Reshaping a nanobody against a bacterial four helix bundle protein

The target is a four helix bundle protein from bacteria; the sequence shown may be only one domain of it. The binder is a nanobody, a single antibody domain that reaches its target mostly through three loops, CDR1, CDR2 and CDR3. Every verdict on binding below comes from a computed prediction, and the structures are models too; nothing here was measured.

Target sequence: MSENEKLDNKEFAKILEKRTRTFAVSIIKLSGKLPNTTEGKVIKNQLTKSGTSIGANYREANRARSKADFRSKIKISESEASESQYWLEIILEMKWIKLEEMKIEIEEAGELLAIFTSIGKNLN
Starting nanobody: EVQLVESGGGLVQAGGSLRLSCVASGISSDLDFAAWYRQPPGNERDWVATILIKSTYYADSVKGRFTVSRDNAKNTLYLQMNSLEPEDTATYYCWDILNRIWGQGTLVTVSS

Computed backbone of the complex, before any changes:
Amino acid sequence: MSENEKLDNKEFAKILEKRTRTFAVSIIKLSGKLPNTTEGKVIKNQLTKSGTSIGANYREANRARSKADFRSKIKISESEASESQYWLEIILEMKWIKLEEMKIEIEEAGELLAIFTSIGKNLN
Amino acid sequence: EVQLVESGGGLVQAGGSLRLSCVASGISSDLDFAAWYRQPPGNERDWVATILIKSTYYADSVKGRFTVSRDNAKNTLYLQMNSLEPEDTATYYCWDILNRIWGQGTLVTVSS
């Protein structure tokens, strides 16, 4: 492989690591708007964990020591994106946050899910 | 198999515009995950722009002057290059990120 091909992989990883980190921060801020009730605290904890784990696992995937390890971490990021979607849907159905206040996070969770699904499919 | 063929390169005066095309062929070539790179004469390949589904990203040196777009019906990725400068002279390559496939390149020469 040429050095240019290696540099191209670094740019994609850099872009996506930053994008998933930006999402994690956005989720933390959004979670702060949830109610201080027992059920609100449970969802806050779950959403914060899943939303921040997407990027954390992707960062670990980029440090994988084998193809199998990389695939495993990518599938975790995919799963965490899907789980984040679910918590956001619950928040919306409970009407704890208005759609216009969480639309960006909803759309991004879906896009991150699509991205990691596509990466995972191309590993087979 | 996936193949990428770039076209649209040529000689253009500084300040001019040019649109490059990258036509993808193959079953999985929807170009949702694609990039443009360029290799100036005697130099290494530099990143220019990336498209990830709906999002676009640009190198600082081309931001505001270059626009990447996609026509899914034609399986074609475009790079619209405006306000060209001599420093933009390079062979431009299309890159399919997930399939890890380069095109053969198209030469752009910007004269002063």

Residues are numbered sequentially along each chain, not by an antibody scheme. The site is formed by two helical stretches of the target, one running from Glu5 to Arg19 and the other from Glu111 to Asn122, with Met1 in a loop beside them. Phe12, Ile15, Ile115 and Ile119 offer greasy surface, while Glu5, Asp8, Glu11 and Glu111 bring negative charge. In each round, edits were made to the current lead, which at first was the starting nanobody.

Round 1. The edit was Leu98 to Ser in CDR3. Leu98 packed against the target's Ser118, Ile119 and Asn122. The result was a large predicted loss, and the starting design stayed the current lead. The model no longer placed Ser98 with any confidence, probably because serine is too small and polar to replace leucine's greasy bulk beside Ile119.

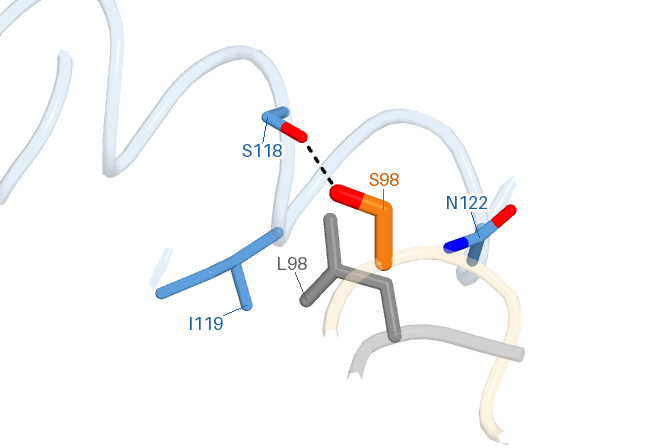
Binder Leu98 to Ser, with the old side chain in gray, the new one in orange and target residues Ser118, Ile119 and Asn122 in blue. Throughout, dashed lines are the polar contacts of just the one model drawn; only those that persist from model to model count as bonds in the text.

Round 2. In CDR2, the edit was Tyr57 to His. Tyr57 lay against the target's Ile15 and hydrogen-bonded to its Arg19. This change is predicted to be strongly deleterious, so the lead did not move. No reliable position emerged for His57. Histidine has a smaller ring and no hydroxyl, which may leave it unable to serve both neighbors.

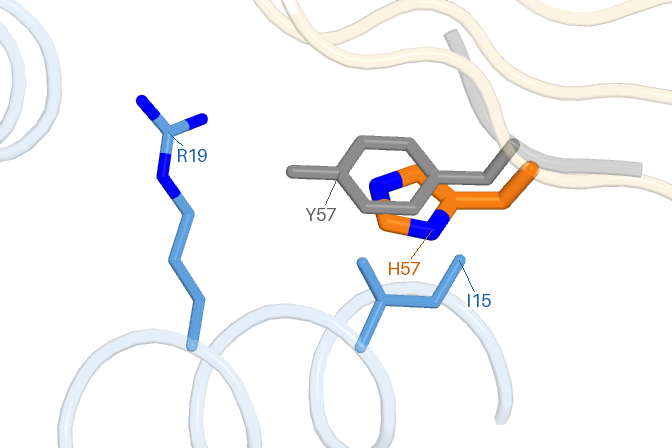
Binder Tyr57 to His, shown with target residues Ile15 and Arg19.

Round 3. Leu98 was edited again, this time Leu98 to Asp. In the lead it still covered target residues Ser118, Ile119 and Asn122. A large predicted loss followed, and the lead was kept. The modelled placement of Asp98 was not trustworthy; a charged side chain is likely a poor substitute for a greasy one next to Ile119.

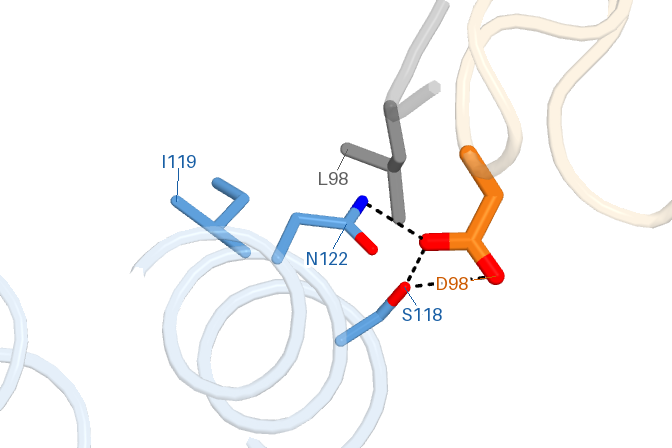
Binder Leu98 to Asp, shown with target residues Ser118, Ile119 and Asn122.

Round 4. The edit was Arg100 to His, also in CDR3. Arg100 made only light contact with the target's Met1 and Asn9. Histidine here is predicted to be strongly deleterious, and the lead stood. His100 did pack against the target's Glu5, so the contacts alone do not explain the size of the loss.

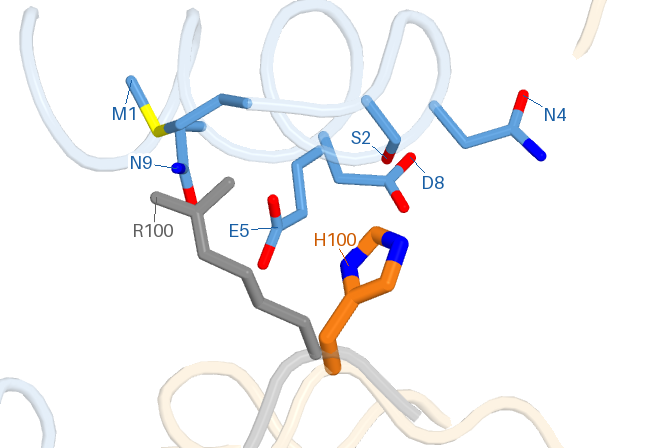
Binder Arg100 to His, shown with target residues Met1, Ser2, Asn4, Glu5, Asp8 and Asn9.

Round 5. Tyr57 to Ile was the edit, at the CDR2 position that touched the target's Ile15 and hydrogen-bonded to Arg19. The prediction was a large loss, leaving the lead unchanged. Ile57 had no dependable pose. Isoleucine is greasy enough for Ile15 but cannot hydrogen-bond through its side chain, a likely reason for the drop.

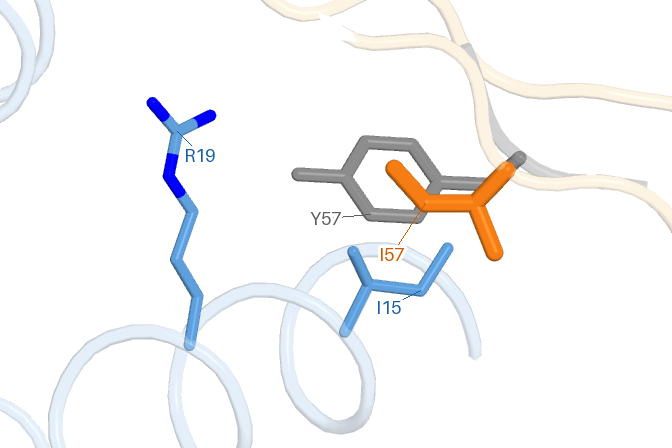
Binder Tyr57 to Ile, shown with target residues Ile15 and Arg19.

Round 6. Two edits came together: Ser55 to Asn in CDR2 and Asn99 to Tyr in CDR3. Ser55 brushed the target's Arg19 and Glu111, and Asn99 hydrogen-bonded to its Asn122. As a pair they are predicted to be strongly deleterious, and neither was carried forward. Both new residues were placed without confidence. Both are bulkier than what they replaced, which may have caused crowding, but the round cannot say which one did the harm.

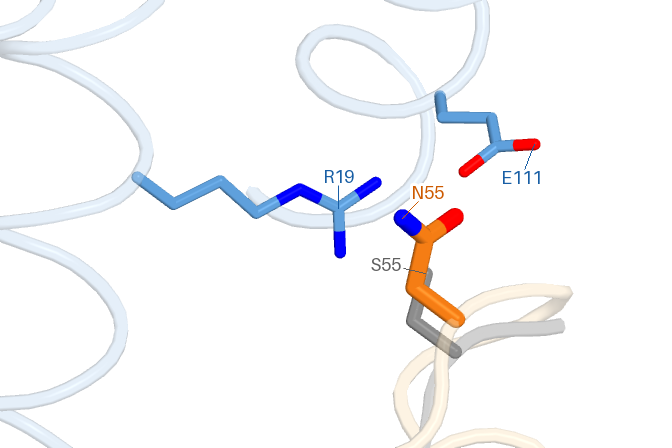
Binder Ser55 to Asn, shown with target residues Arg19 and Glu111.

Round 7. The edit was Phe33 to His in CDR1. Phe33 packed on the target's Phe12, Ile115 and Ser118. It brought a large predicted loss, and phenylalanine was retained in the lead. The model gave His33 no firm position; its smaller, more polar ring probably suits the greasy pair Phe12 and Ile115 less well.

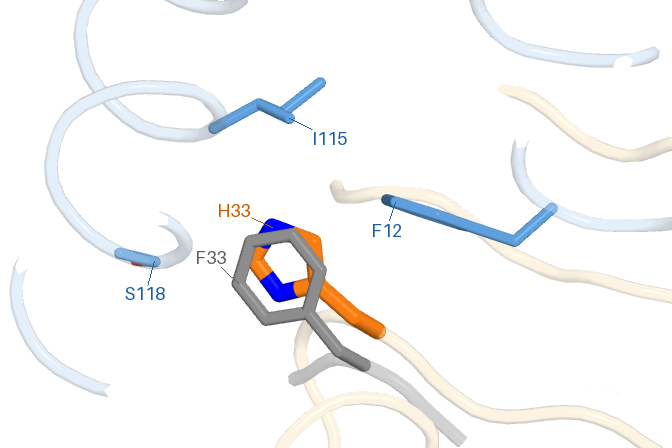
Binder Phe33 to His, shown with target residues Phe12, Ile115 and Ser118.

Round 8. In CDR2, Ser55 to Gly was tried alone. Ser55 had only slight contact with the target's Arg19 and Glu111. Even so, glycine is predicted to be strongly deleterious, and the lead remained the starting design. The pose with Gly55 was unreliable. Contacts this slight do not account for so large a loss.

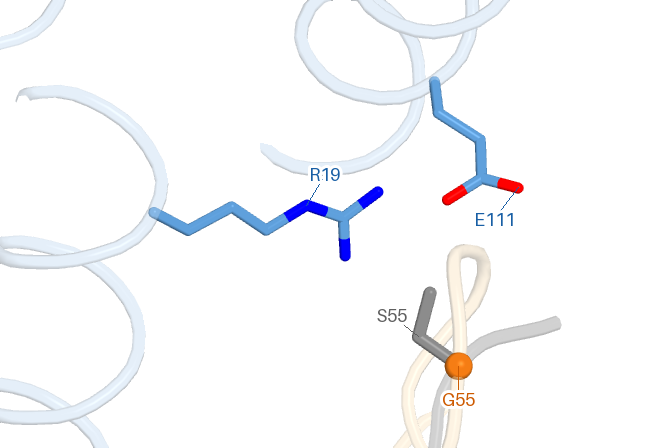
Binder Ser55 to Gly, with the variant laid onto the earlier design's pose, beside target residues Arg19 and Glu111.

Round 9. The paired edits were Ser29 to Ala in CDR1 and Ile53 to Leu in CDR2. Ser29 had no lasting contact with the target, while Ile53 grazed its Glu111, Ala114 and Ile115. Together they gave a predicted gain, and both were carried forward in a new current lead. Ala29 still made no lasting contact, but Leu53 now packed on the target's Ile115. That greasy pairing may have helped, though the two edits were never separated.

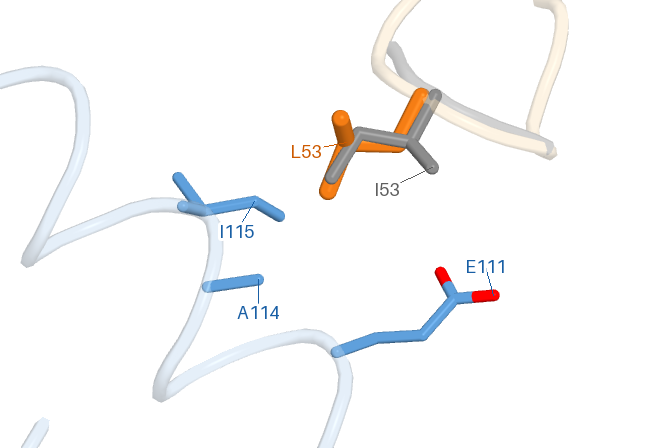
Binder Ile53 to Leu, shown with target residues Glu111, Ala114 and Ile115.

Round 10. Tyr57 to Phe was the edit, made to the new lead, where Tyr57 still packed on the target's Ile15 and hydrogen-bonded to Arg19. Phenylalanine is predicted to be strongly deleterious, so tyrosine stayed. No convincing pose was found for Phe57. Since this edit keeps the aromatic ring and removes only the hydroxyl, the lost hydrogen bond is the likely cause.

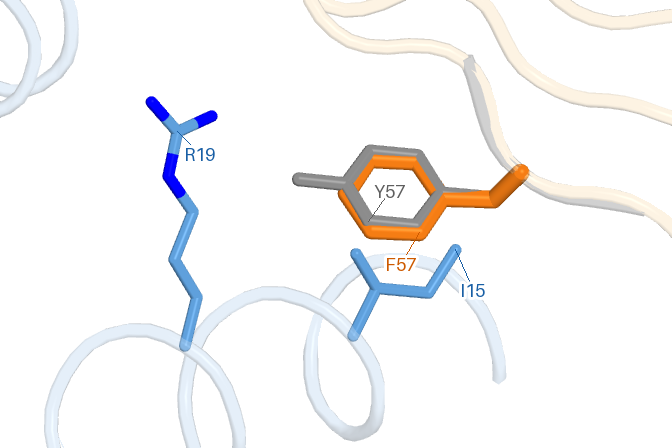
Binder Tyr57 to Phe, with the variant laid onto the earlier design's pose, beside target residues Ile15 and Arg19.

Round 11. The edit was Lys54 to Asp in CDR2. Lys54 lay against the target's Glu111. The outcome was a predicted loss, less severe than a large one, and the lead kept its lysine. Asp54 held no steady contact with the target, although the neighboring Ser55 gained a hydrogen bond to the target's Arg19. Placing a negative charge near Glu111 probably caused repulsion where there had been attraction.

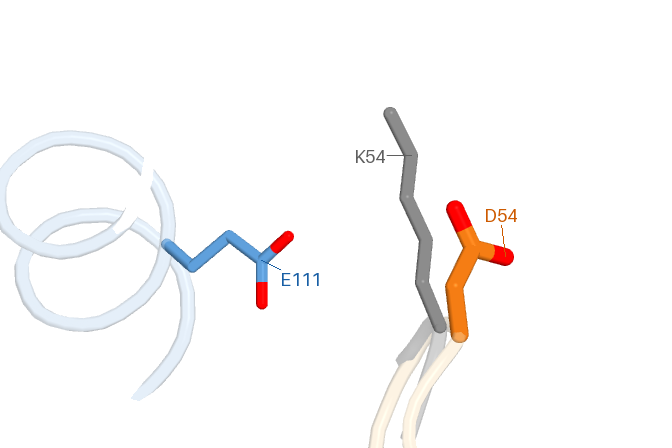
Binder Lys54 to Asp, shown with target residue Glu111.

Round 12. Two CDR2 edits were combined: Leu53 to Tyr and Tyr57 to Ala. Leu53 packed on the target's Ile115; Tyr57 packed on Ile15 and hydrogen-bonded to Arg19. The combination brought a large predicted loss, and the lead was unchanged. Neither new residue could be placed reliably. Alanine gives up both the ring and the hydroxyl of Tyr57, a plausible contribution, but the share due to Tyr53 is unknown.

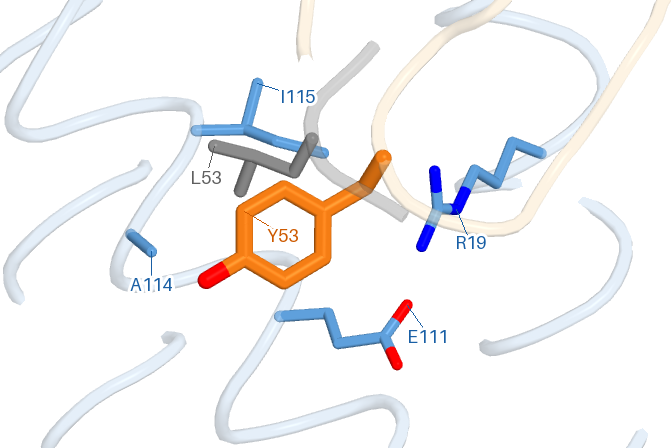
Binder Leu53 to Tyr, shown with target residues Arg19, Glu111, Ala114 and Ile115.

Round 13. The edits were Tyr57 to Trp in CDR2 and Arg100 to His in CDR3. Tyr57 had its usual contacts with the target's Ile15 and Arg19, and Arg100 lightly touched Glu5 and Asn9. Together they are predicted to be strongly deleterious, and neither entered the lead. The model was unsure of both new side chains. Tryptophan is larger and lacks the tyrosine hydroxyl, but this pair alone cannot divide the blame.

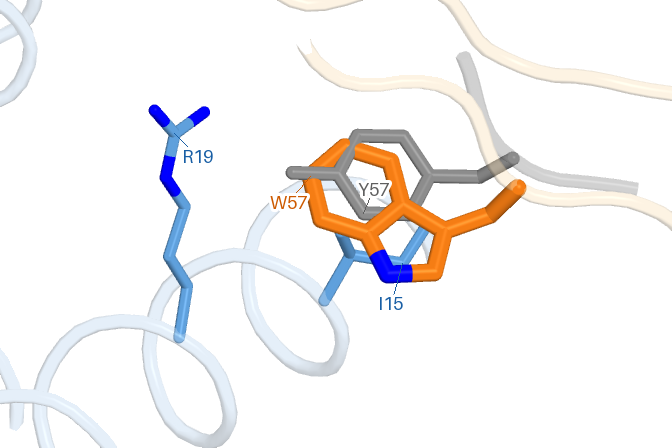
Binder Tyr57 to Trp from the paired edit, shown with target residues Ile15 and Arg19.

Round 14. Tyr57 to Trp was made by itself, at the residue packing on the target's Ile15 and hydrogen-bonded to Arg19. Again there was a large predicted loss, and the lead held. Trp57 had no secure pose, so this edit is damaging without any help from position 100. An aromatic ring without tyrosine's size and hydroxyl seems not to be enough.

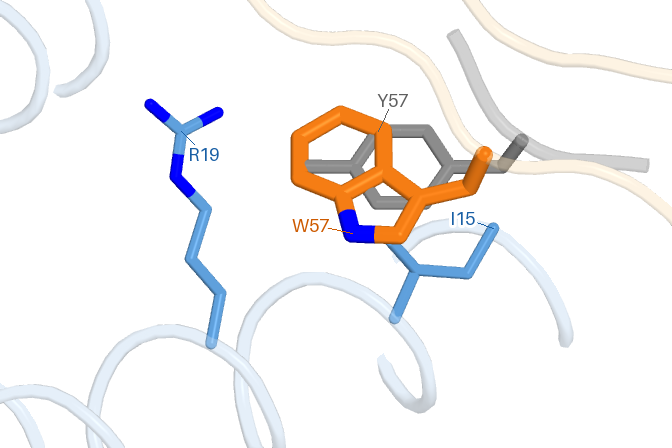
Binder Tyr57 to Trp as a single edit, shown with target residues Ile15 and Arg19.

Round 15. The edit was Asn99 to Lys in CDR3. In the current lead, Asn99 made only slight contact with the target's Asn122. Lysine is predicted to be beneficial, and it joined Ala29 and Leu53 in the new lead. Lys99 touched Asn122 just as lightly, while the neighboring Leu98 gained packing on the target's Phe12. That extra greasy contact may have contributed, but the lysine's own contacts do not explain the gain.

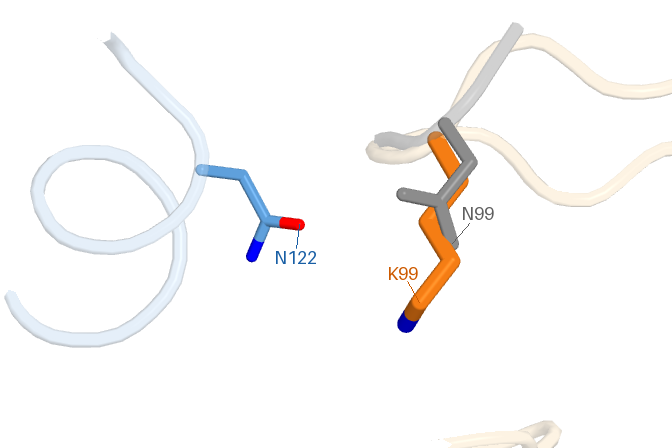
Binder Asn99 to Lys, shown with target residue Asn122.

Round 16. In CDR2, the edit was Leu52 to Ile. Leu52 packed on the target's Phe12. This produced a predicted gain, and Ile52 was added to the lead. Ile52 packed on both Phe12 and Ile115, and the binder's Arg100 gained contact with the target's Asn9. Isoleucine is as greasy as leucine but differently branched, which may suit this spot better.

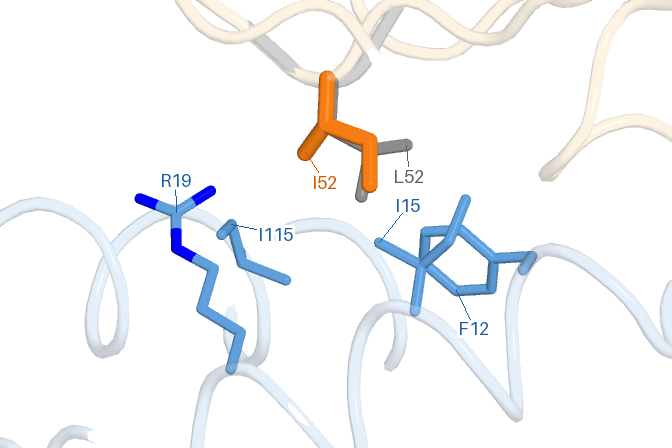
Binder Leu52 to Ile, shown with target residues Phe12, Ile15, Arg19 and Ile115.

The last lead is the best design overall. It carries Ser29 to Ala, Leu52 to Ile, Ile53 to Leu and Asn99 to Lys, and is predicted to be a large gain over the starting nanobody, with a confidently modelled interface.

Final nanobody: EVQLVESGGGLVQAGGSLRLSCVASGISADLDFAAWYRQPPGNERDWVATIILKSTYYADSVKGRFTVSRDNAKNTLYLQMNSLEPEDTATYYCWDILKRIWGQGTLVTVSS

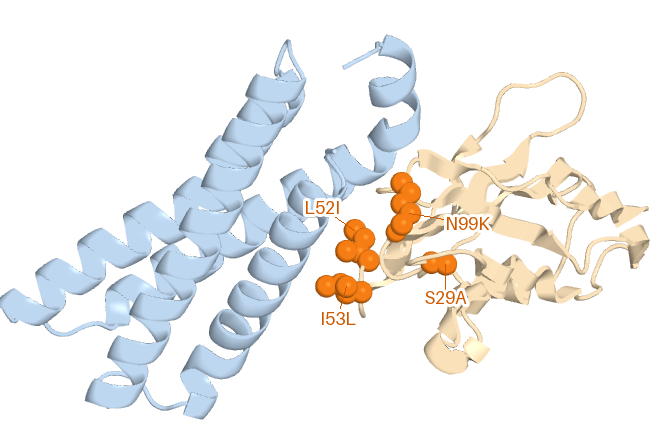
The whole final complex, with the target in pale blue, the binder in pale orange and the side chains that differ from the start as orange spheres.

What this target wants, as far as the predictions go, is a greasy center with well-matched polar contacts around it. They favor an aromatic Phe33 over histidine, and a greasy Leu98 over serine or aspartate. Ile52 and Leu53 cover Ile115 on the target, though the benefit of Leu53 was seen only alongside Ala29. Trp47 and Ile97 add to this packing but were never varied.

Tyr57 is the most thoroughly tested position. Histidine, isoleucine, phenylalanine and tryptophan each failed there in the predictions, so a side chain that both packs on Ile15 and hydrogen-bonds to Arg19 is favored. At position 54, facing Glu111, a positive charge is favored and a negative one should be avoided. Arg100 is better kept than changed to histidine; in the final model its side chain hydrogen-bonds to the backbone of Glu5.

Two positions call for caution. Ser55 did poorly as glycine, and also as asparagine, though only in a paired edit. Lysine is favored at position 99 for reasons the contacts leave open, and tyrosine there was tried only in that same pair.